# Fitting an antibody to SepF

An aspartate sits at the end of an acidic loop, just where a helix begins, on the cell division protein SepF. An antibody Fv is modelled against this corner of the target.

Target sequence: MSELTAFSHSLSSGYEVVVIKPQSLSDTTLIVQALRADKAVILNLEHLDVAEAQRISDFAAGSTYAINGHQSRLGDGVFLFTPNVINIQERTAVPTPAGLV

Starting design: VH: EVQLVQSGAEVKKPGESLKISCKGSGYTFTDYYIGWVRQMPGKGLEWMGMIYPADSTTYYSEKFKVQVTISADKSISTAYLQWSSLKASDTAMYYCARHLKPYSSGFDYWGQGTLVTVSS VL: DIVMTQTPLSLSVTPGQPASISCRSSQSLFSVFGYDALHWYLQKPGQSPQLLIYEASKRASGVPDRFSGSGSGTDFTLKISRVEAEDVGVYYCMQTRQSPKTFGQGTKVEIK

In silico complex, binder last:
């Protein structure tokens, strides 16, 4: 029962990942609010002009650095930012070598 | 097939108003920026500005910001470039172009151009 | 504004010979999307510009293999391995890294 209770407590503690697809630079307040609430942020910039995407990414990177958080690029225009309490681990699958069938 | 079709050539006098159009087809019009490019006779290309039709977010080159208005009507998949008062120096070829999504804002498809002639 | 400088401004080429056009930007064009926001266009006589190369090195659909782009950061090159009569026109580089978007002055390519 204690193992199940501990697991339930961990799941109910409010650990969240917020996916943010900003429409403009003014939406950067959503990023800051989530990070200050100890939430991980997946930032999707794929729909934005590159100049605005760069500004929003720079803001998010600076905000994350200021709280000793962590960041990782997940793909072209897709980023992960976490508060200090959430570490990021990256696992890269090994490509199948040519000629193995 | 992606197409950008512009309105026909215009002959105007200084001080007249003008609104030229760019109709997109063969793709989801609201998903891409539409930019406007000026080419003065015998000259190179100049970026004027662009619009995101989904929400009408608009960017202007400072050179053109007070001289033209960029707009769109997403219900008919059409972007517009307009002048309230043309000058002889507005004589040029005007192109619309769609930028790539989601990895680039480079322009992949161009309209055929609209020649605007402003003379007395 | 990012200034785009093309060299040469004019190029006269014997058919079947290679051609190379340089484009230099006043600032790095590397973007948050993981590519250089540098694109190459050809404007053939009497026509609209057409995309040749996007993101420094990617060929647009339908563009022959004889066109290739290279470079990064501030220095970019367009190469035509064997110039053909249909390649005549003005070549432009364009940056989209920031607003205003800016073009190079153009390179006119002619056949000798």
């Amino acid at each position: 029962m204690s193992e199940l209770t501990a697991f339930s407590h961990s799941l109910s503690s409010g650990y969240e990942v917020v996916v943010i697809k900003p429409q403009s630079l003014s939406d950067t307040t959503l990023i800051v609010q989530a990070l200050r609430a100890d939430k991980a942020v997946i930032l999707n910039l794929e729909h934005l002009d590159v100049a605005e995407a760069q500004r929003i990414s720079d803001f998010a990177a600076g905000s994350t650095y200021a709280i000793n958080g962590h960041q990782s690029r997940l793909g072209d225009g897709v980023f992960l930012f976490t508060p200090n309490v959430i570490n990021i681990q990256e696992r890269t699958a090994v490509p199948t070598p040519a000629g193995l069938v | 097939e992606v197409q950008l079709v512009q309105s026909g050539a215009e002959v105007k006098k200084p001080g007249e108003s003008l609104k030229i159009s760019c109709k997109g087809s063969g793709y989801t019009f609201t998903d891409y920026y539409i930019g406007w490019v000026r080419q003065m006779p015998g000259k190179g290309l100049e970026w004027m500005g662009m619009i995101y039709p989904a929400d009408s977010t608009t960017y202007y080159s400072e050179k053109f910001k007070v001289q033209v208005t960029i707009s769109a009507d997403k219900s008919i998949s059409t972007a517009y470039l307009q002048w309230s008062s043309l000058k002889a120096s507005d004589t040029a070829m005007y192109y619309c172009a769609r930028h790539l999504k989601p990895y680039s804002s480079g322009f992949d498809y161009w309209g055929q151009g609209t020649l605007v002639t402003v003379s007395s | 504004d990012i200034v785009m400088t093309q060299t040469p401004l004019s190029l006269s080429v014997t058919p079947g010979q290679p051609a190379s056009i340089s484009c230099r930007s006043s600032q790095s064009l590397f973007s948050v999307f993981g590519y250089d926001a540098l694109h190459w266009y050809l404007q053939k006589p009497g026509q609209s510009p057409q995309l040749l190369i996007y993101e420094a090195s990617k060929r647009a659909s339908g563009v022959p293999d004889r066109f290739s782009g290279s470079g990064s950061g501030t220095d970019f090159t367009l190469k035509i391995s064997r110039v053909e009569a249909e390649d005549v026109g003005v070549y432009y580089c364009m940056q989209t890294r920031q607003s205003p978007k800016t073009f190079g002055q153009g390179t006119k390519v002619e056949i000798k």

All structures and binding outcomes here are computed, and none has been tested by experiment. Numbering is sequential along each chain; binder residues are marked VH or VL, and unmarked residues belong to SepF.

At the start, that aspartate, D49, lies against VH M50 and forms a salt bridge with VL K101. CDR-H3 meets E46 and D76, while VL V32 and VL F33 cover the helix. Each trial edits the reference, meaning the best design so far.

## VH A54→E/P102→G

Is VH A54→E/P102→G deleterious to binding? No, it is predicted to be neutral, and the reference stays. VH position 54, in CDR-H2, makes no lasting contact with either side chain. In CDR-H3, proline rests against E46, whereas glycine only brushes E46 and H47, suggesting that the proline's packing is dispensable.

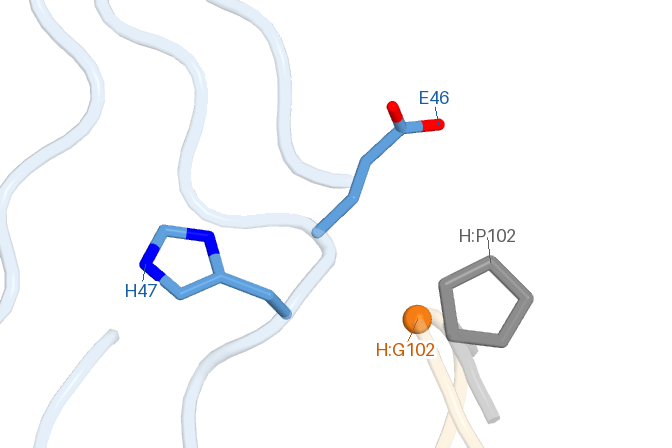
VH P102→G near E46 and H47, with the old side chain gray, the new one orange and target residues blue. Throughout, dashed lines are the polar contacts of just the one model drawn; the text follows the consensus of the predictions, so the two can differ.

## VH Y59→R / VL S31→R

If we swap in these two arginines, does the binder hold SepF differently? Yes, its predicted hold loosens. The CDR-H2 tyrosine grazes E52, and the CDR-L1 serine grazes V50 and Q54. The variant cannot be placed reliably, so crowding of the helix is only a possible cause.

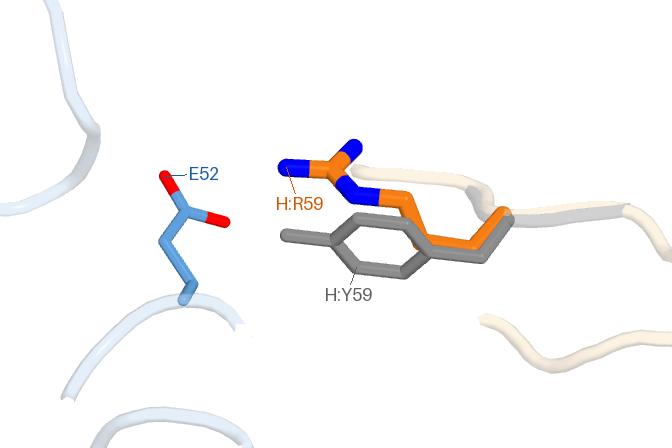
VH Y59→R near E52, with the variant laid onto the reference pose.

## VL V32→L

A basic question: what does VL V32→L do to affinity? It leaves predicted affinity about the same, and valine stays. Both side chains lie against A53, Q54 and F79. Leucine gives up S57, and its backbone hydrogen bond goes to R73 instead of Q54. This CDR-L1 position seems to tolerate a little extra bulk.

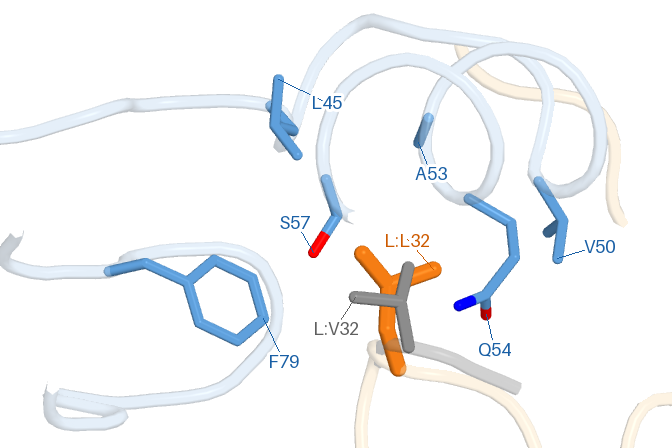
VL V32→L among L45, V50, A53, Q54, S57 and F79.

## VL R97→F/Q98→F

Is binding gained or reduced with VL R97→F/Q98→F? Reduced, in the model. In CDR-L3, the arginine leans on Q54 and hydrogen-bonds to it, while the glutamine skims A51. Phenylalanine side chains cannot supply that bond, which may matter, but the variant's pose is uncertain.

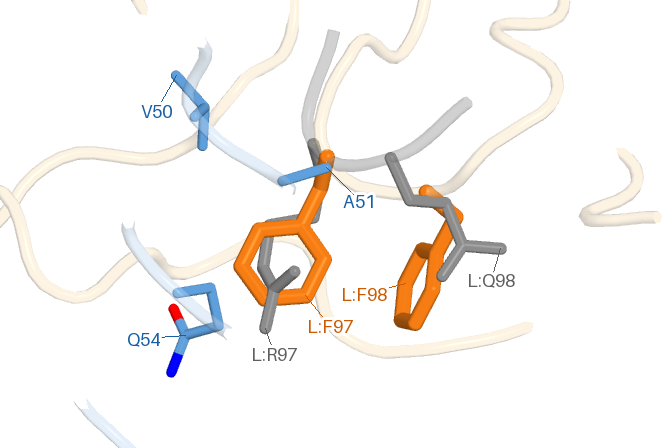
VL R97→F/Q98→F beside V50, A51 and Q54.

## VL R97→K/K101→R

Would VL R97→K/K101→R make a stronger or weaker candidate? Weaker, the prediction suggests. The original CDR-L3 residues bond to Q54 and D49, respectively, and their replacements yield no dependable pose. Since charge is conserved, side-chain reach and shape probably matter at one or both positions.

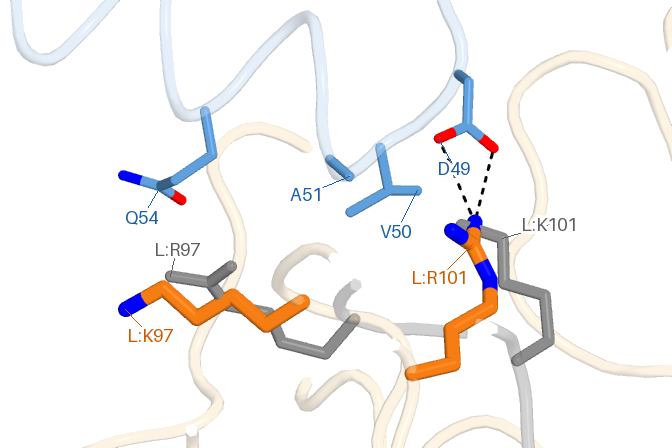
VL R97→K/K101→R beside D49, V50, A51 and Q54.

## VL S31→Y/G34→R

Is VL S31→Y/G34→R deleterious to binding? Yes, it is predicted to be. In CDR-L1, the serine lightly meets V50 and Q54, and the glycine just reaches R73. Two large replacements might strain the loop, though no trustworthy pose is available to check this.

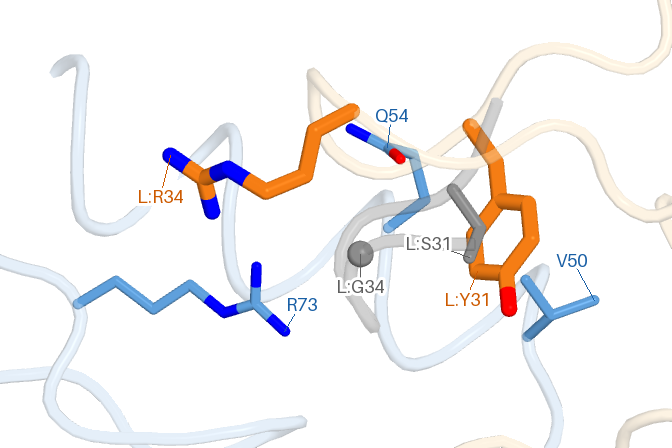
VL S31→Y/G34→R near V50, Q54 and R73.

## VH Y59→F / VL S31→Y

With VH Y59→F / VL S31→Y swapped in, does the hold change? Yes, the modelled hold weakens. Faint contacts with E52, V50 and Q54 give way to an unsettled pose. All three variants enlarging VL S31 fare worse, hinting at limited room, although each carries a second edit.

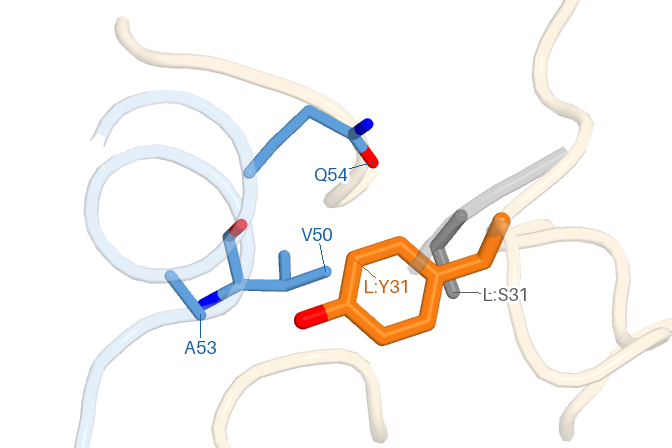
VL S31→Y near V50, A53 and Q54, with the variant laid onto the reference pose.

## VH Y52→Q/P102→G

What does VH Y52→Q/P102→G do to affinity? It raises predicted affinity, and both edits enter the reference. In CDR-H2, glutamine drops the tyrosine's faint contact with H47. Glycine trades proline's packing on E46 for light contacts with E46, H47 and L48. Elsewhere, VH Y59 settles against E52 and VH Y103 leaves D76.

A smaller side chain and a freer backbone may let the loops reseat. The glycine also appears in the neutral first trial, and neither edit is tried alone, so the credit belongs to the pair.

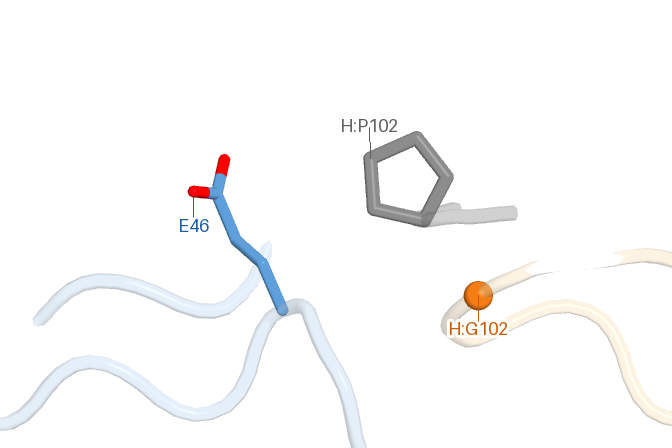
VH P102→G beside E46.

## VH Y33→E

Is binding gained or reduced with VH Y33→E? Greatly reduced, by prediction. This CDR-H1 tyrosine lies against D49 and hydrogen-bonds to its backbone. The glutamate variant finds no convincing pose, plausibly because it removes the ring and brings a negative charge toward an aspartate.

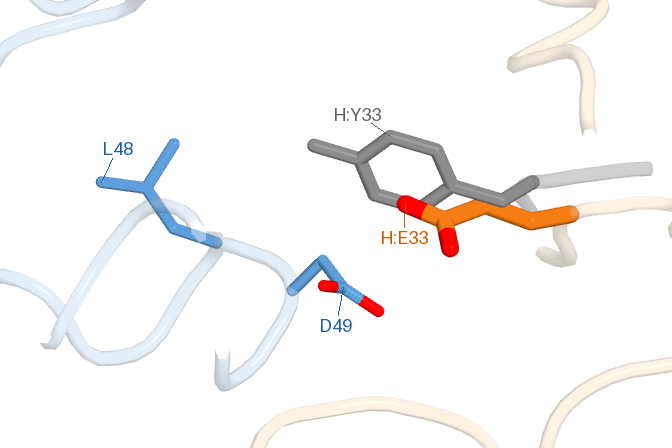
VH Y33→E beside L48 and D49.

## VH M50→K / VL F30→T

Would VH M50→K / VL F30→T be a stronger or weaker candidate? Much weaker, as modelled. The CDR-H2 methionine presses on D49, while the CDR-L1 phenylalanine hardly reaches Q54. Lysine could complement D49, but it might be costly to bury, and the ring might support its own loop. The unresolved pose leaves both explanations open.

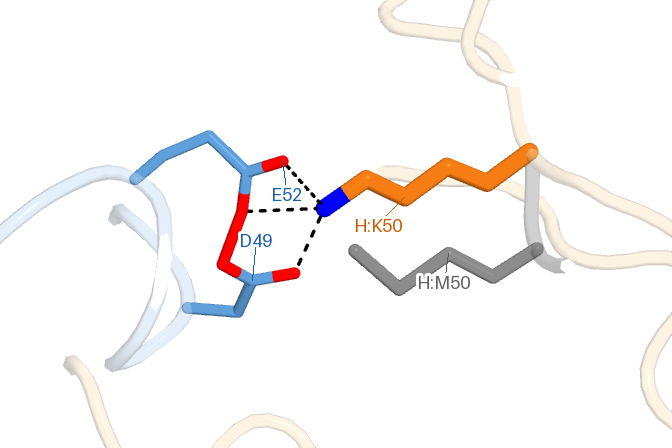
VH M50→K near D49 and E52.

## VH Y103→K

Is VH Y103→K deleterious to binding? No, it is predicted to be highly advantageous, and it joins the reference. The CDR-H3 tyrosine rests against E46; lysine keeps that packing and adds a salt bridge. VH G102 also gains a backbone-to-backbone hydrogen bond with L48, and the VL V32 backbone bonds to R73. A long, flexible side chain with a positive tip appears well matched to this acidic loop.

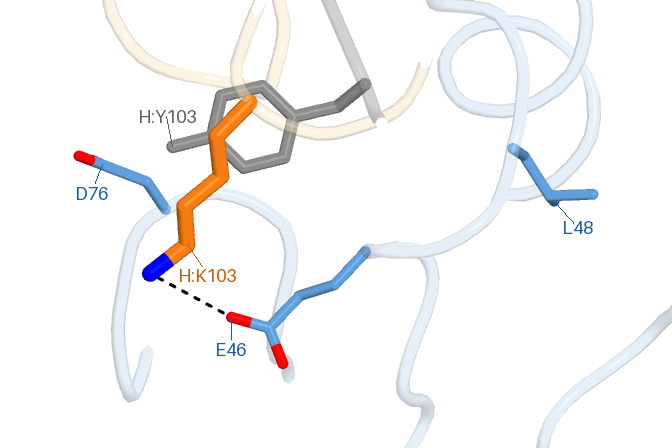
VH Y103→K with E46, L48 and D76.

## VL V32→L/Y35→I

If we swap in VL V32→L/Y35→I, does the binder hold on differently? Yes, it is expected to lose some hold. Leucine preserves valine's contacts, but isoleucine loses the CDR-L1 tyrosine's packing on V50. A new salt bridge from VH K103 to D76 does not compensate. Since leucine alone is neutral in the starting design, losing the tyrosine is the likelier cause.

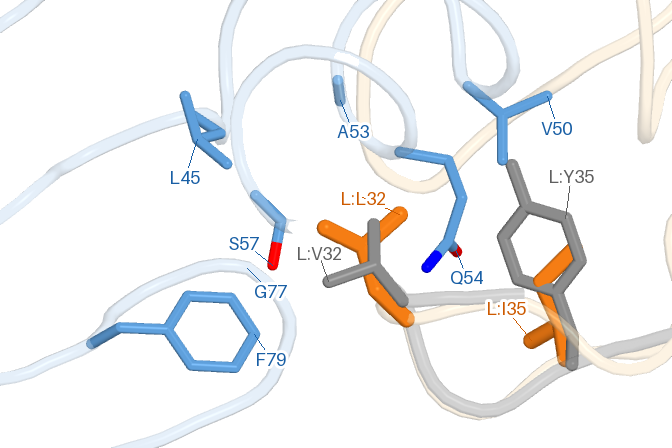
VL V32→L/Y35→I with target residues including V50, A53, Q54 and F79.

## VH G102→R / VL T96→S

What happens to affinity with VH G102→R / VL T96→S? Predicted affinity falls sharply. Arginine bonds to the H47 backbone, but glycine's backbone bond to L48 disappears and VH Y59 leaves E52. In CDR-L3, serine skims V50 and A51 just as threonine does. The contacts suggest a disturbed CDR-H3 fit, though neither edit is isolated.

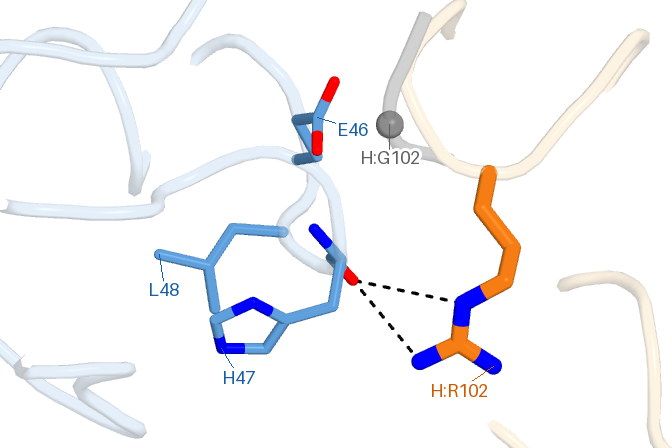
VH G102→R beside E46, H47 and L48.

## VH T57→I / VL G34→R

Is binding gained or reduced with VH T57→I / VL G34→R? Gained, in the model, and both edits are carried forward. In CDR-H2, threonine has no lasting contact, whereas isoleucine reaches Q23. Arginine lies along R73, which glycine only grazes. VH K101 gains a bond to the H47 backbone and VL F33 meets D76, while VL V32 loses a backbone bond to G77.

Arginines can stack despite their like charges, so the added packing may outweigh repulsion. The same arginine appears in an earlier losing pair, however, and its own contribution is unknown.

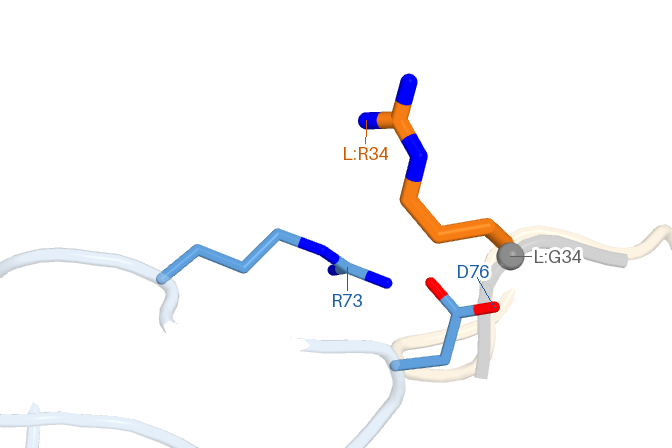
VL G34→R near R73 and D76.

## VH I57→H / VL F33→Y

Is VH I57→H / VL F33→Y a stronger or weaker candidate? Far weaker, by prediction. Histidine leaves Q23 and only brushes S24. In CDR-L1, tyrosine bonds to the L45 and L48 backbones but loses phenylalanine's packing on L45 and E46. VH K103 also loses E46, and VH K101 its bond to H47. The new hydroxyl may disrupt the neighbouring CDR-H3 contacts, although either edit could contribute.

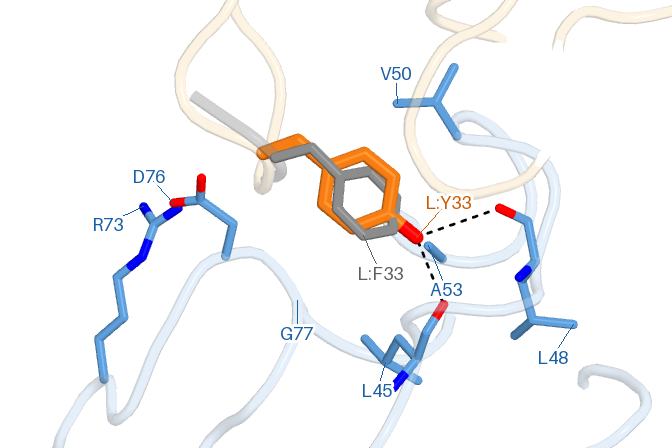
VL F33→Y among target residues including L45, L48, V50 and A53.

## VL T96→W

Is VL T96→W deleterious to binding? Yes, severely so in the prediction. Threonine scarcely meets V50 and A51. Tryptophan adds a hydrogen bond to D49, but VH I57 leaves Q23, VH Y59 leaves E52, and VH K101 loses its bond to H47. The bulky ring probably pushes VH out of position.

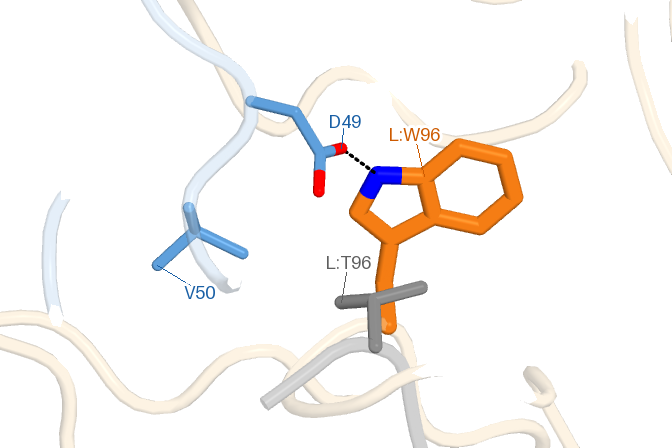
VL T96→W beside D49 and V50.

## VH K101→I / VL A37→F

Does swapping in VH K101→I / VL A37→F change the hold on SepF? Yes, the computed hold is far weaker. The CDR-H3 lysine lies against H47 and bonds to its backbone, while the CDR-L1 alanine grazes V50. Isoleucine cannot make that side-chain bond and phenylalanine may crowd the helix, but no reliable pose confirms either idea.

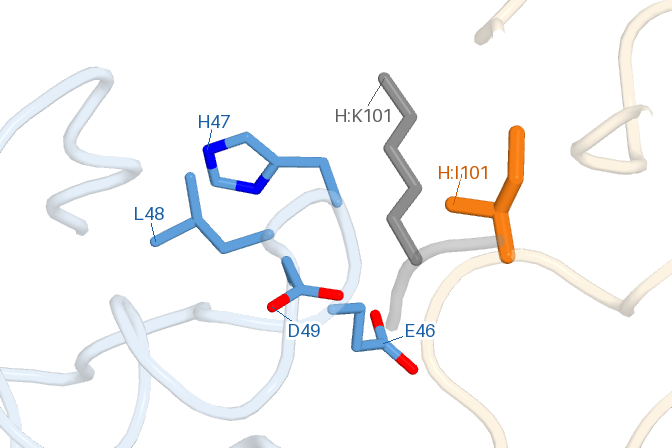
VH K101→I near E46, H47, L48 and D49.

## VH Y52→Q/T57→I/P102→G/Y103→K / VL G34→R

Which design comes out best? The one carrying these five edits, which has a confidently modelled interface and is predicted to bind far better than the start.

Final design: VH: EVQLVQSGAEVKKPGESLKISCKGSGYTFTDYYIGWVRQMPGKGLEWMGMIQPADSITYYSEKFKVQVTISADKSISTAYLQWSSLKASDTAMYYCARHLKGKSSGFDYWGQGTLVTVSS VL: DIVMTQTPLSLSVTPGQPASISCRSSQSLFSVFRYDALHWYLQKPGQSPQLLIYEASKRASGVPDRFSGSGSGTDFTLKISRVEAEDVGVYYCMQTRQSPKTFGQGTKVEIK

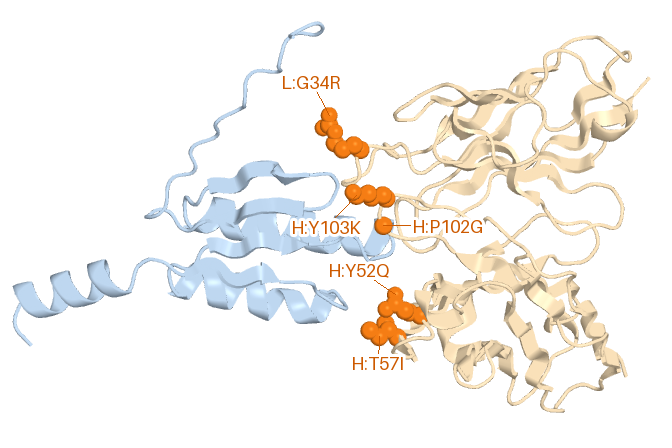
The whole final complex, with SepF pale blue, the binder pale orange and side chains that differ from the start as orange spheres.

What does SepF want from a binder? Along the loop from E46 to L48, the predictions favor lysines at VH 101 and VH 103, with a glycine between them that bonds backbone to backbone. Around D49, they favor keeping aromatic VH Y33, nonpolar VH M50 and positive VL K101. The helix and its neighbours suit valine or leucine at VL 32, phenylalanine at VL 33 and tyrosine at VL 35. VH I57, VH Y59, VL R34 and VL R97 add packing on Q23, E52, R73 and Q54, respectively.

The predictions disfavor an acid at VH 33 and a large ring at VL 96. On the less certain evidence of paired edits, they also favor keeping VH 102, VL 31 and VL 37 small, and avoiding new hydrogen bonds that come at the cost of established contacts.